Mutating a minibinder against an acyl carrier protein

The target is an acyl carrier protein from Paenibacillus: MQISRLEQLQQLMVDKLKLQDVPELSPTMHLHDDLGIDSVMLLQLIVHIEEDLSLIVPEDELDPSIFVTVQSLIEFMNTLEPRTVHVSNS

The starting binder has this sequence: SEREEELRKIFRELQKLLNALIEKLKSFPMDGALDLIIQLYRIRKPLKKFKKAIEEGDKEAAKKILKKLIKYFAKAIELLEELLKEEEQ

In silico complex, binder last:
């Protein structure tokens, strides 16, 4: 029914990064060492998270530690606001 | 106008620079280049907004965004210089 962040991330890797035979993701996997994501692929992945998942990626909150493991990336994604939802408390 | 054409020329040069920096990313392993990758991501959205502001004729927005882009590109170049120095050692 609803797709988890883990499943969404796996789908992006398959559909947008052209990674072959992406395994079922586990939290401890390293993006580069275990999944083969390189520098350009990481840049593309960040763009696709924002554009294809419709998430607001706050540029000021980006830090290298986010992009080490599947877990660190998922935890970051879980903090993001959907682009179609406003929290406007004046 | 001549100012709009100058802004369009500036956009094309900034796009070329971004593309060259992205191409240079291929020379570095991801683990060592995370700061540069993040900085190049930060450039993409303002660059798109710069193009849109020029196309809409909003010169004030375009100039404001251009000032931001100059700072962002300067930081990206600093990060690349740091990577190049580390690679030589």
């Amino acid at each position: 029914m609803q797709i988890s962040r883990l499943e969404q991330l796996q789908q992006l890797m398959v559909d947008k990064l052209k990674l072959q035979d992406v395994p079922e993701l586990s939290p401890t996997m390293h993006l580069h060492d275990d999944l083969g994501i390189d520098s350009v692929m990481l840049l593309q992945l960040i763009v696709h998270i924002e554009e294809d998942l419709s998430l607001i990626v706050p540029e000021d909150e980006l830090d290298p530690s986010i992009f080490v493991t599947v877990q660190s990336l998922i935890e970051f994604m879980n903090t993001l606001e959907p682009r179609t939802v406003h929290v406007s408390n004046s | 106008s001549e100012r709009e054409e100058e802004l369009r020329k500036i956009f094309r040069e900034l796009q070329k620079l971004l593309n060259a920096l992205i191409e240079k990313l291929k020379s570095f392993p991801m683990d060592g280049a995370l700061d540069l990758i993040i900085q190049l991501y930060r450039i993409r959205k303002p660059l798109k907004k710069f193009k849109k502001a020029i196309e809409e004729g909003d010169k004030e927005a375009a100039k404001k965004i251009l000032k931001k882009l100059i700072k962002y590109f300067a930081k990206a170049i600093e990060l690349l210089e740091e990577l190049l120095k580390e690679e030589e050692q």

Every structure and outcome here comes from computational prediction, and none from measurement.

Q: In trial 1, is M30Y/I37T predicted to weaken or strengthen the starting binder's association with the target?

A: To strengthen it. Both positions lie in the binder's second helix. Like the methionine before it, Y30 rests against the target's H32, I37, D38, S39 and L42, but it trades a backbone hydrogen bond with S39 for a bond to the backbone of the target's F67. The smaller T37 keeps the target's L42 and L43 while letting go of S39. Elsewhere, binder F28 loses its bond to target S39, and binder D31 no longer crowds the like-charged target D33. A ring with a polar tip plausibly suits this partly polar patch, though neither mutation can claim the gain alone. Both carry forward in the incumbent, our best design so far.

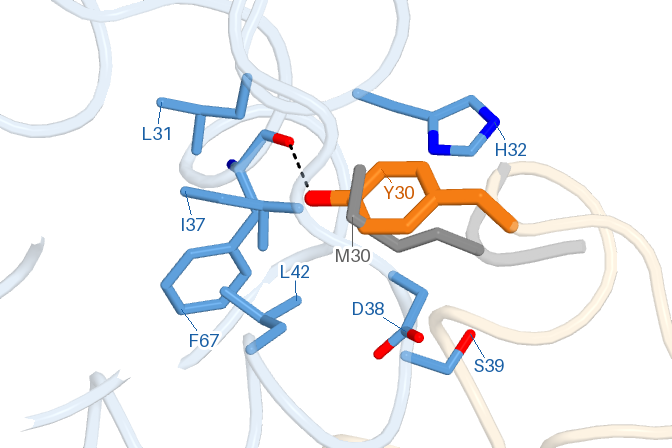
M30Y near the target's H32, S39, L42 and F67, with the old side chain gray, the new one orange and target residues blue. Each close-up shows one of several predicted models, with close polar atoms joined by dashes; the text goes by what most predictions agree on, which may be fewer bonds.

Q: In trial 2, is L25I/L40H a stronger or weaker predicted binder than the incumbent?

A: Weaker. L25, in the first helix, sits against the target's S39, which isoleucine only grazes. In the second helix, H40 meets the target's L43 more fully than leucine did, but binder T37 loses target L42. The fit nearby may have loosened, and the incumbent stays.

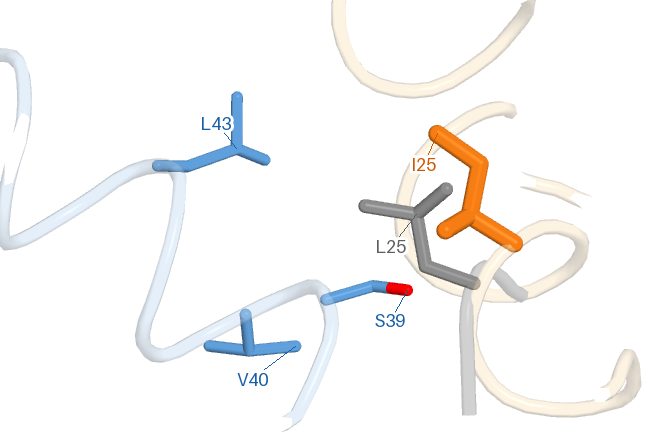
L25I with the target's S39, V40 and L43.

Q: For trial 3, is it true that Y30F/I38M would leave predicted binding unaffected?

A: No, it would drop. Phenylalanine keeps the ring but lacks the hydroxyl, and both the bond to the target's F67 and the contact with its I37 disappear. M38, in the second helix, reaches the target's L42 and I46 but leaves D63. Binder T37 also loses target L42, and binder R42 its bond to the backbone of target L62. The hydroxyl looks useful, although M38 may share the blame. Neither mutation is kept.

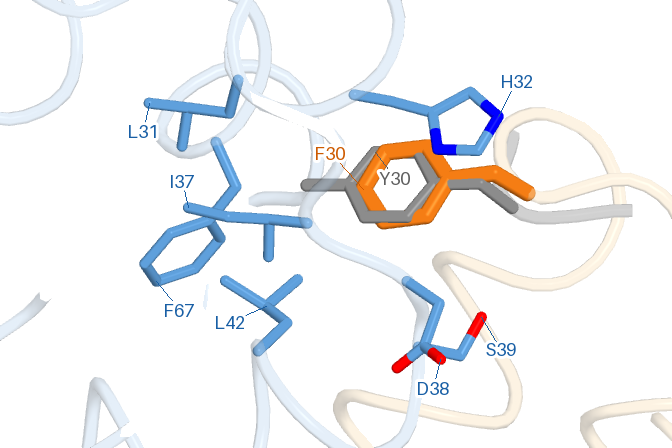
Y30F beside the target's H32, I37, L42 and F67.

Q: Does Y30I/R44L, in trial 4, weaken or strengthen the modelled association?

A: It weakens it greatly. I30 still touches the target's H32, D38 and S39, but gives up I37, L42 and the bond to F67. In the second helix, R44 lay against the target's V47, whereas leucine only brushes V47 and L43. Both replacements are hydrophobic but shorter, so lost reach is a reasonable explanation. The incumbent holds.

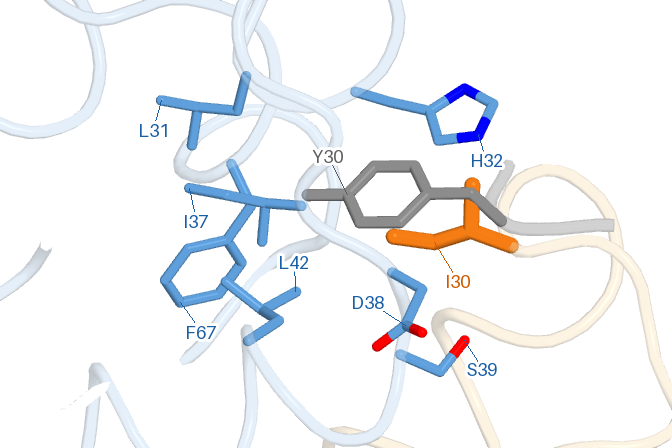
Y30I among the target's H32, D38, S39 and L42.

Q: Is the trial 5 variant, I22R/I38F, expected to bind more strongly or more weakly than the incumbent?

A: Far more weakly. I22, in the first helix, covers the target's V40 and L43; arginine retains only L43 and brings a charge to a nonpolar spot. F38 keeps isoleucine's partners on the target, L62, D63, P64 and F67, and adds L42 and I46, while binder T37 loses target L42. The ring may be crowding a neighbor, and its wider contact does not rescue the pair, which is dropped.

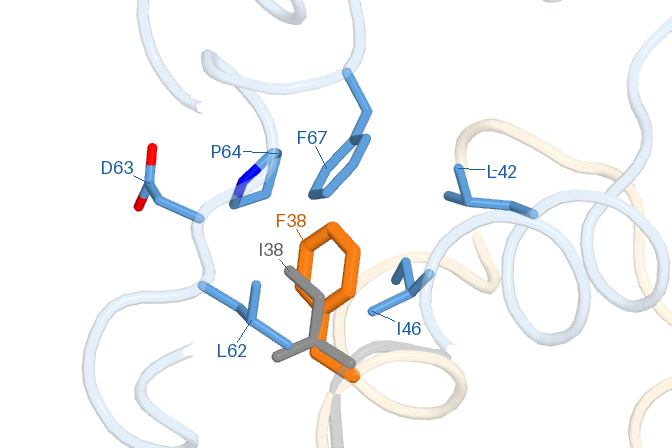
I38F with the target's L42, I46, L62, P64 and F67.

Q: Would L25K/L40M, in trial 6, leave computed binding where it is?

A: No, it would fall sharply. K25 hydrogen-bonds to the target's S39 where leucine simply leaned on it, and M40 is as marginal to the target's L43 as L40 was. Binder Y30 also slips off target I37. These modest shifts hardly explain so large a loss, and the incumbent remains.

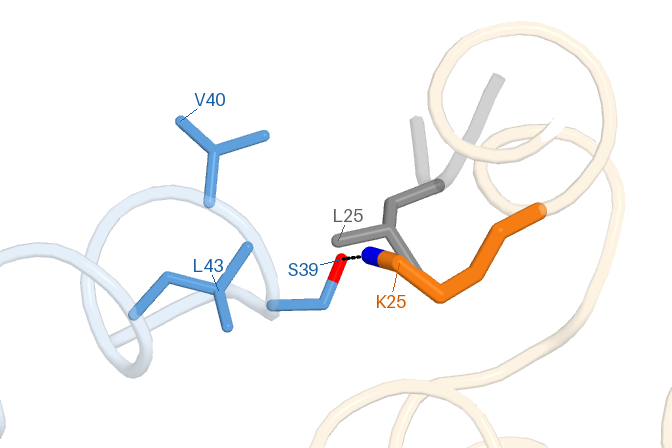
L25K near the target's S39, V40 and L43.

Q: In trial 7, does Y30M/A61G weaken or strengthen the predicted association?

A: It weakens it by a wide margin. The restored methionine touches the target's H32, D38 and L42, but not I37 or S39, and makes no bond to F67. Position 61, in the third helix, has no lasting hold on the target as either residue. That points toward the loss of tyrosine, although glycine could also destabilize its helix. Y30 and A61 stay.

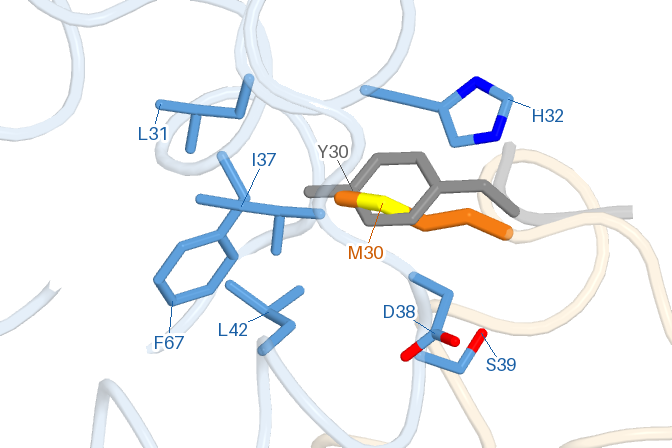
Y30M alongside the target's H32, D38, L42 and F67.

Q: Does trial 8, I22D/Y30N, give a stronger or weaker predicted binder than the incumbent?

A: Much weaker. The variant cannot be placed reliably on the target, so its contacts are unknown. Aspartate would put a charge where I22 covered the target's V40 and L43, and asparagine is probably too short to span tyrosine's patch. The pair is discarded.

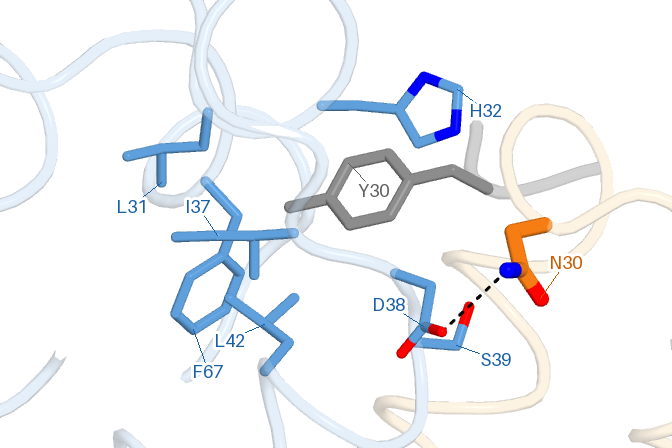
Y30N with the target's H32, I37, S39 and F67.

Q: Is it true, in trial 9, that L25N/Y30R would make no difference to predicted binding?

A: No, it would drop steeply. Again no trustworthy bound arrangement emerges. Arginine has length but lacks tyrosine's aromatic ring, and asparagine removes the nonpolar surface that L25 offered the target's S39. Either could matter, and the incumbent is unchanged.

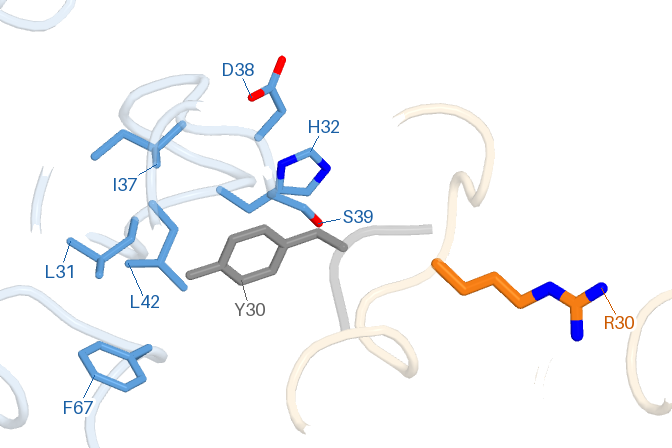
Y30R, with the variant laid onto the earlier design's pose, near the target's H32, D38 and F67.

Q: Is I38V/Y72D, in trial 10, computed to weaken or strengthen the association?

A: To weaken it. Valine, a carbon shorter than isoleucine, keeps the target's L62 and F67 but loses D63 and P64. In the third helix, Y72 just skimmed the target's D60, and aspartate makes no consistent contact. An underfilled hydrophobic site could be responsible, as could added negative charge near an acidic target. Neither mutation survives.

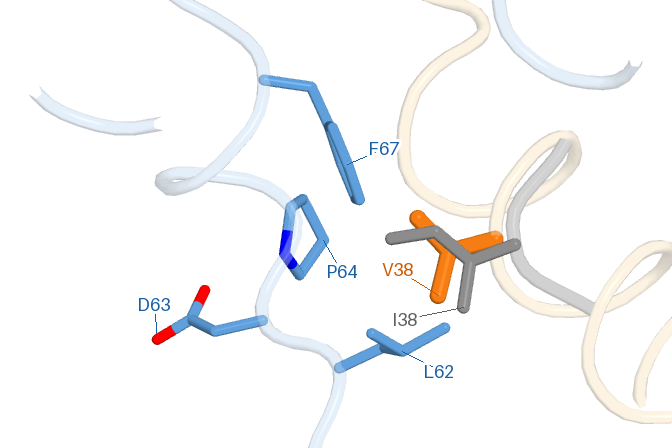
I38V beside the target's L62, D63, P64 and F67.

Q: In trial 11, is Y30L/R44E modelled as a stronger or weaker binder than the incumbent?

A: Far weaker. Like isoleucine, L30 holds the target's H32, D38 and S39 while missing I37, L42 and F67. E44 scarcely reaches the target's V47 and reverses a charge in front of an acidic surface. Binder T37 gains a hydrogen bond to target S39, and binder K45 a salt bridge to target E59, but these apparently cannot compensate. We keep the incumbent.

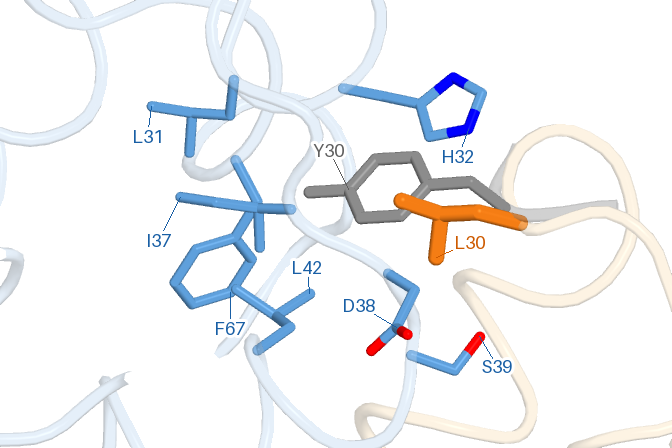
Y30L with the target's H32, D38, S39 and F67.

Q: Would A33Y/K45R, in trial 12, leave expected binding untouched?

A: No, it would decline greatly. Both sites are in the second helix. Y33 makes no more of the target's S39 than alanine's glancing touch did. R45 preserves the salt bridge to the target's E50, bonds to the backbone of V57, and sheds lysine's close approach to the positive R83. Binder Y30 gains a backbone bond to target S39 but loses target I37. Much of this looks harmless or helpful, so the contacts leave the decline unexplained. The pair is set aside.

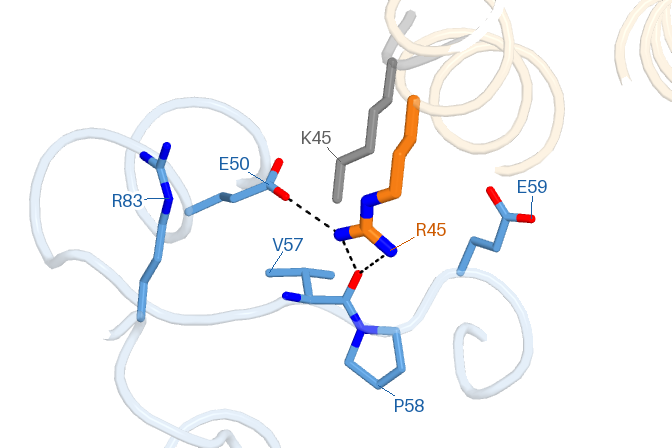
K45R near the target's E50, V57 and R83.

Q: In trial 13, does L25D/Y41K weaken or strengthen the modelled association?

A: It weakens it severely, leaving no dependable model of the complex. In the incumbent, Y41 of the second helix lies against the target's I46, V47, V57 and L62 and hydrogen-bonds to E50. Lysine might pair with E50, but would presumably cover that hydrophobic surface poorly. D25 also replaces a nonpolar residue with a charged one, so the causes cannot be separated. The incumbent stands.

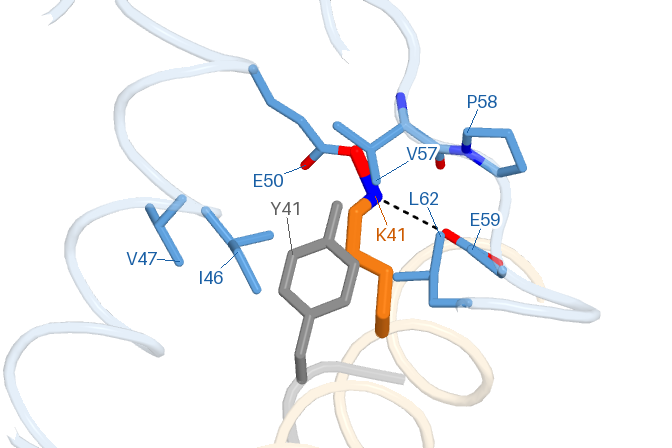
Y41K among the target's I46, V47, E50, V57 and L62.

Q: Is Y30D/R42Q, in trial 14, a stronger or weaker computed binder than the incumbent?

A: Much weaker. Its position on the target is uncertain, so we can only reason from what is removed. Aspartate would replace Y30's ring with a negative charge near the target's D38. Glutamine takes away R42, in the second helix, which lay along the target's E59 and bonded to the backbones of E59 and L62. Neither change is adopted.

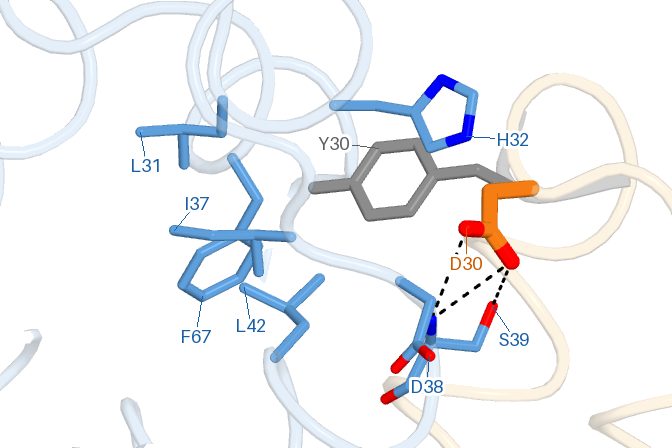
Y30D beside the target's H32, D38 and F67.

Q: For trial 15, is it true that predicted binding would be indifferent to Y30S/I38E?

A: No, it would fall a long way. No convincing complex is predicted. Serine offers a hydroxyl, but without the ring it probably cannot carry that group to the target's F67. Glutamate would push a charge between the target's L62, P64 and F67, next to the acidic D63. The incumbent continues.

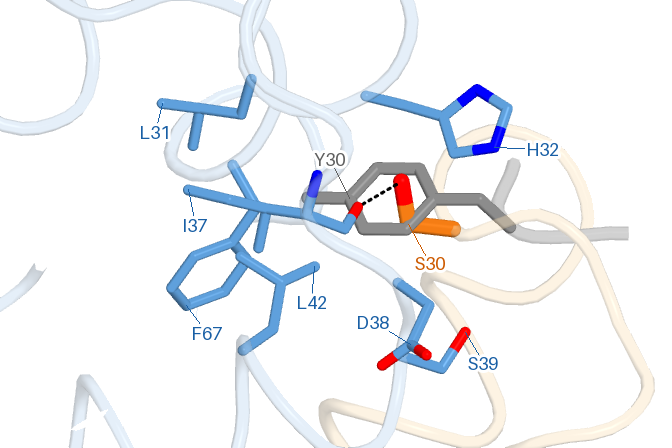
Y30S with the target's H32, L42 and F67.

Q: Should I22T/Y30Q, in trial 16, weaken or strengthen the predicted association?

A: It weakens it substantially. T22 leaves the target's V40 and keeps only a faint touch on L43. Q30 hydrogen-bonds to the target's H32 and meets D38, but abandons I37, S39, L42 and F67. Binder K45 settles against target E59 while binder R44 leaves target V47. A new polar bond seems poor payment for so much nonpolar contact, and the pair goes no further.

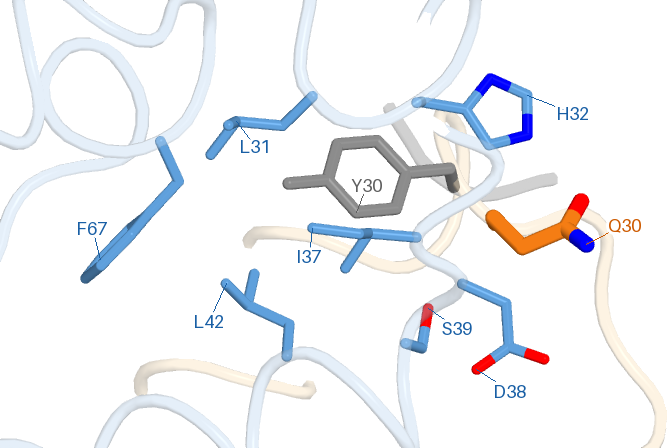
Y30Q near the target's H32, D38 and F67.

Q: In trial 17, is D31Y/P46G expected to be a stronger or weaker binder than the incumbent?

A: Stronger. Both positions are in the second helix. D31 had no stable partner on the target, whereas Y31 lies against the target's H32 and D33 and hydrogen-bonds to D33. A neutral ring with a hydrogen-bond donor plausibly suits this acidic spot. Position 46 engages the target neither before nor after, but nearby binder K45 and K49 gain salt bridges to target E59. Removing proline may let the helix settle differently, though the credit cannot be divided. Both mutations join M30Y/I37T in the new incumbent.

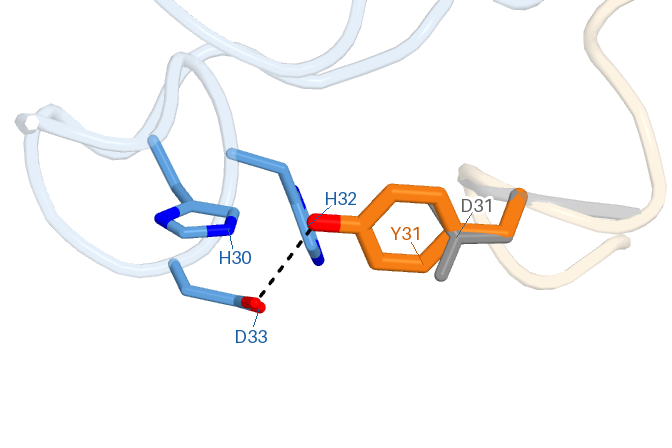
D31Y with the target's H30, H32 and D33.

Q: Would L25H/L40F, in trial 18, leave modelled binding unaffected?

A: No, it would drop. H25 still meets the target's S39, and F40 only skims the target's L43, much as the leucines did. Binder Y41 picks up target L43, but binder I22 loses target V40 and binder Y30 loses target S39. The rings may nudge their neighbors out of place. The incumbent is retained.

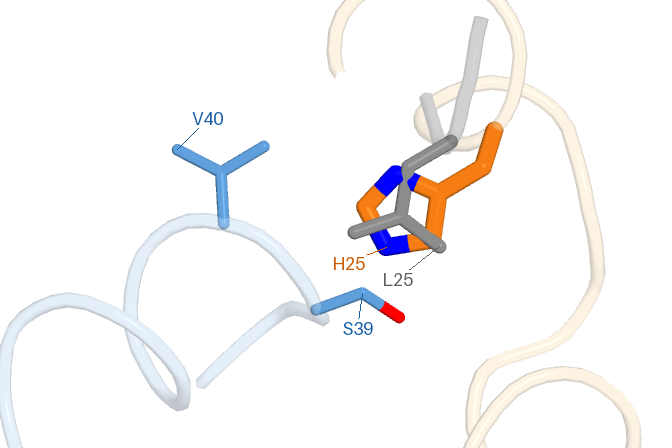
L25H beside the target's S39 and V40.

The best design overall is that of trial 17, carrying M30Y/D31Y/I37T/P46G. Its interface is confidently modelled, and its predicted binding is far better than the starting binder's.

Its sequence is: SEREEELRKIFRELQKLLNALIEKLKSFPYYGALDLTIQLYRIRKGLKKFKKAIEEGDKEAAKKILKKLIKYFAKAIELLEELLKEEEQ

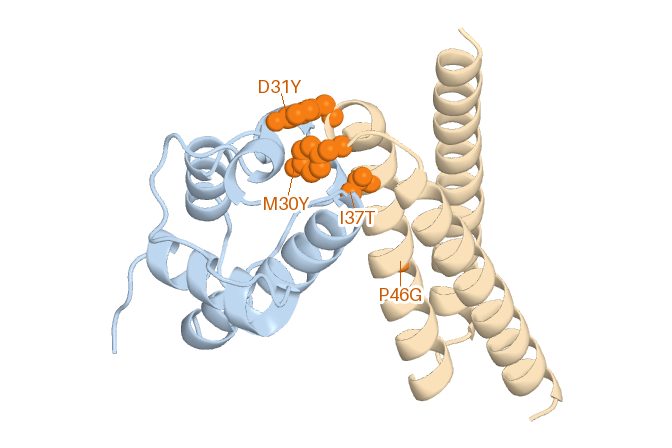
The whole final complex, with the target pale blue, the binder pale orange and side chains that differ from the start as orange spheres.

What does this target want from a binder? Since mutations came in pairs, any single preference is an inference. The predictions favor an interface carried mainly by the second helix, with tyrosines that combine broad contact and a hydrogen bond: Y30 reaching the backbone of the target's F67, Y31 its D33, and Y41 its E50. Every variant that replaced Y30 fared worse, whether the substitute was aromatic, aliphatic, polar or charged.

They also favor nonpolar side chains of the right size: I38 against the target's L62, P64 and F67, I22 over its V40 and L43, and L25 beside its S39, with leucine kept at binder position 40. T37 serves against the target's L42 and L43. Along the acidic edge, the favored design offers positive charge, with R42, K45 and K49 at the target's E59, K45 also at E50, and K48 at E51, while R44 covers the target's V47. It has glycine rather than proline at binder position 46.

The predictions argue against putting charges on the hydrophobic patches, adding acidic residues opposite this acidic surface, shortening the side chains that span it, or assuming that extra bulk or a new hydrogen bond will make up for a disturbed fit.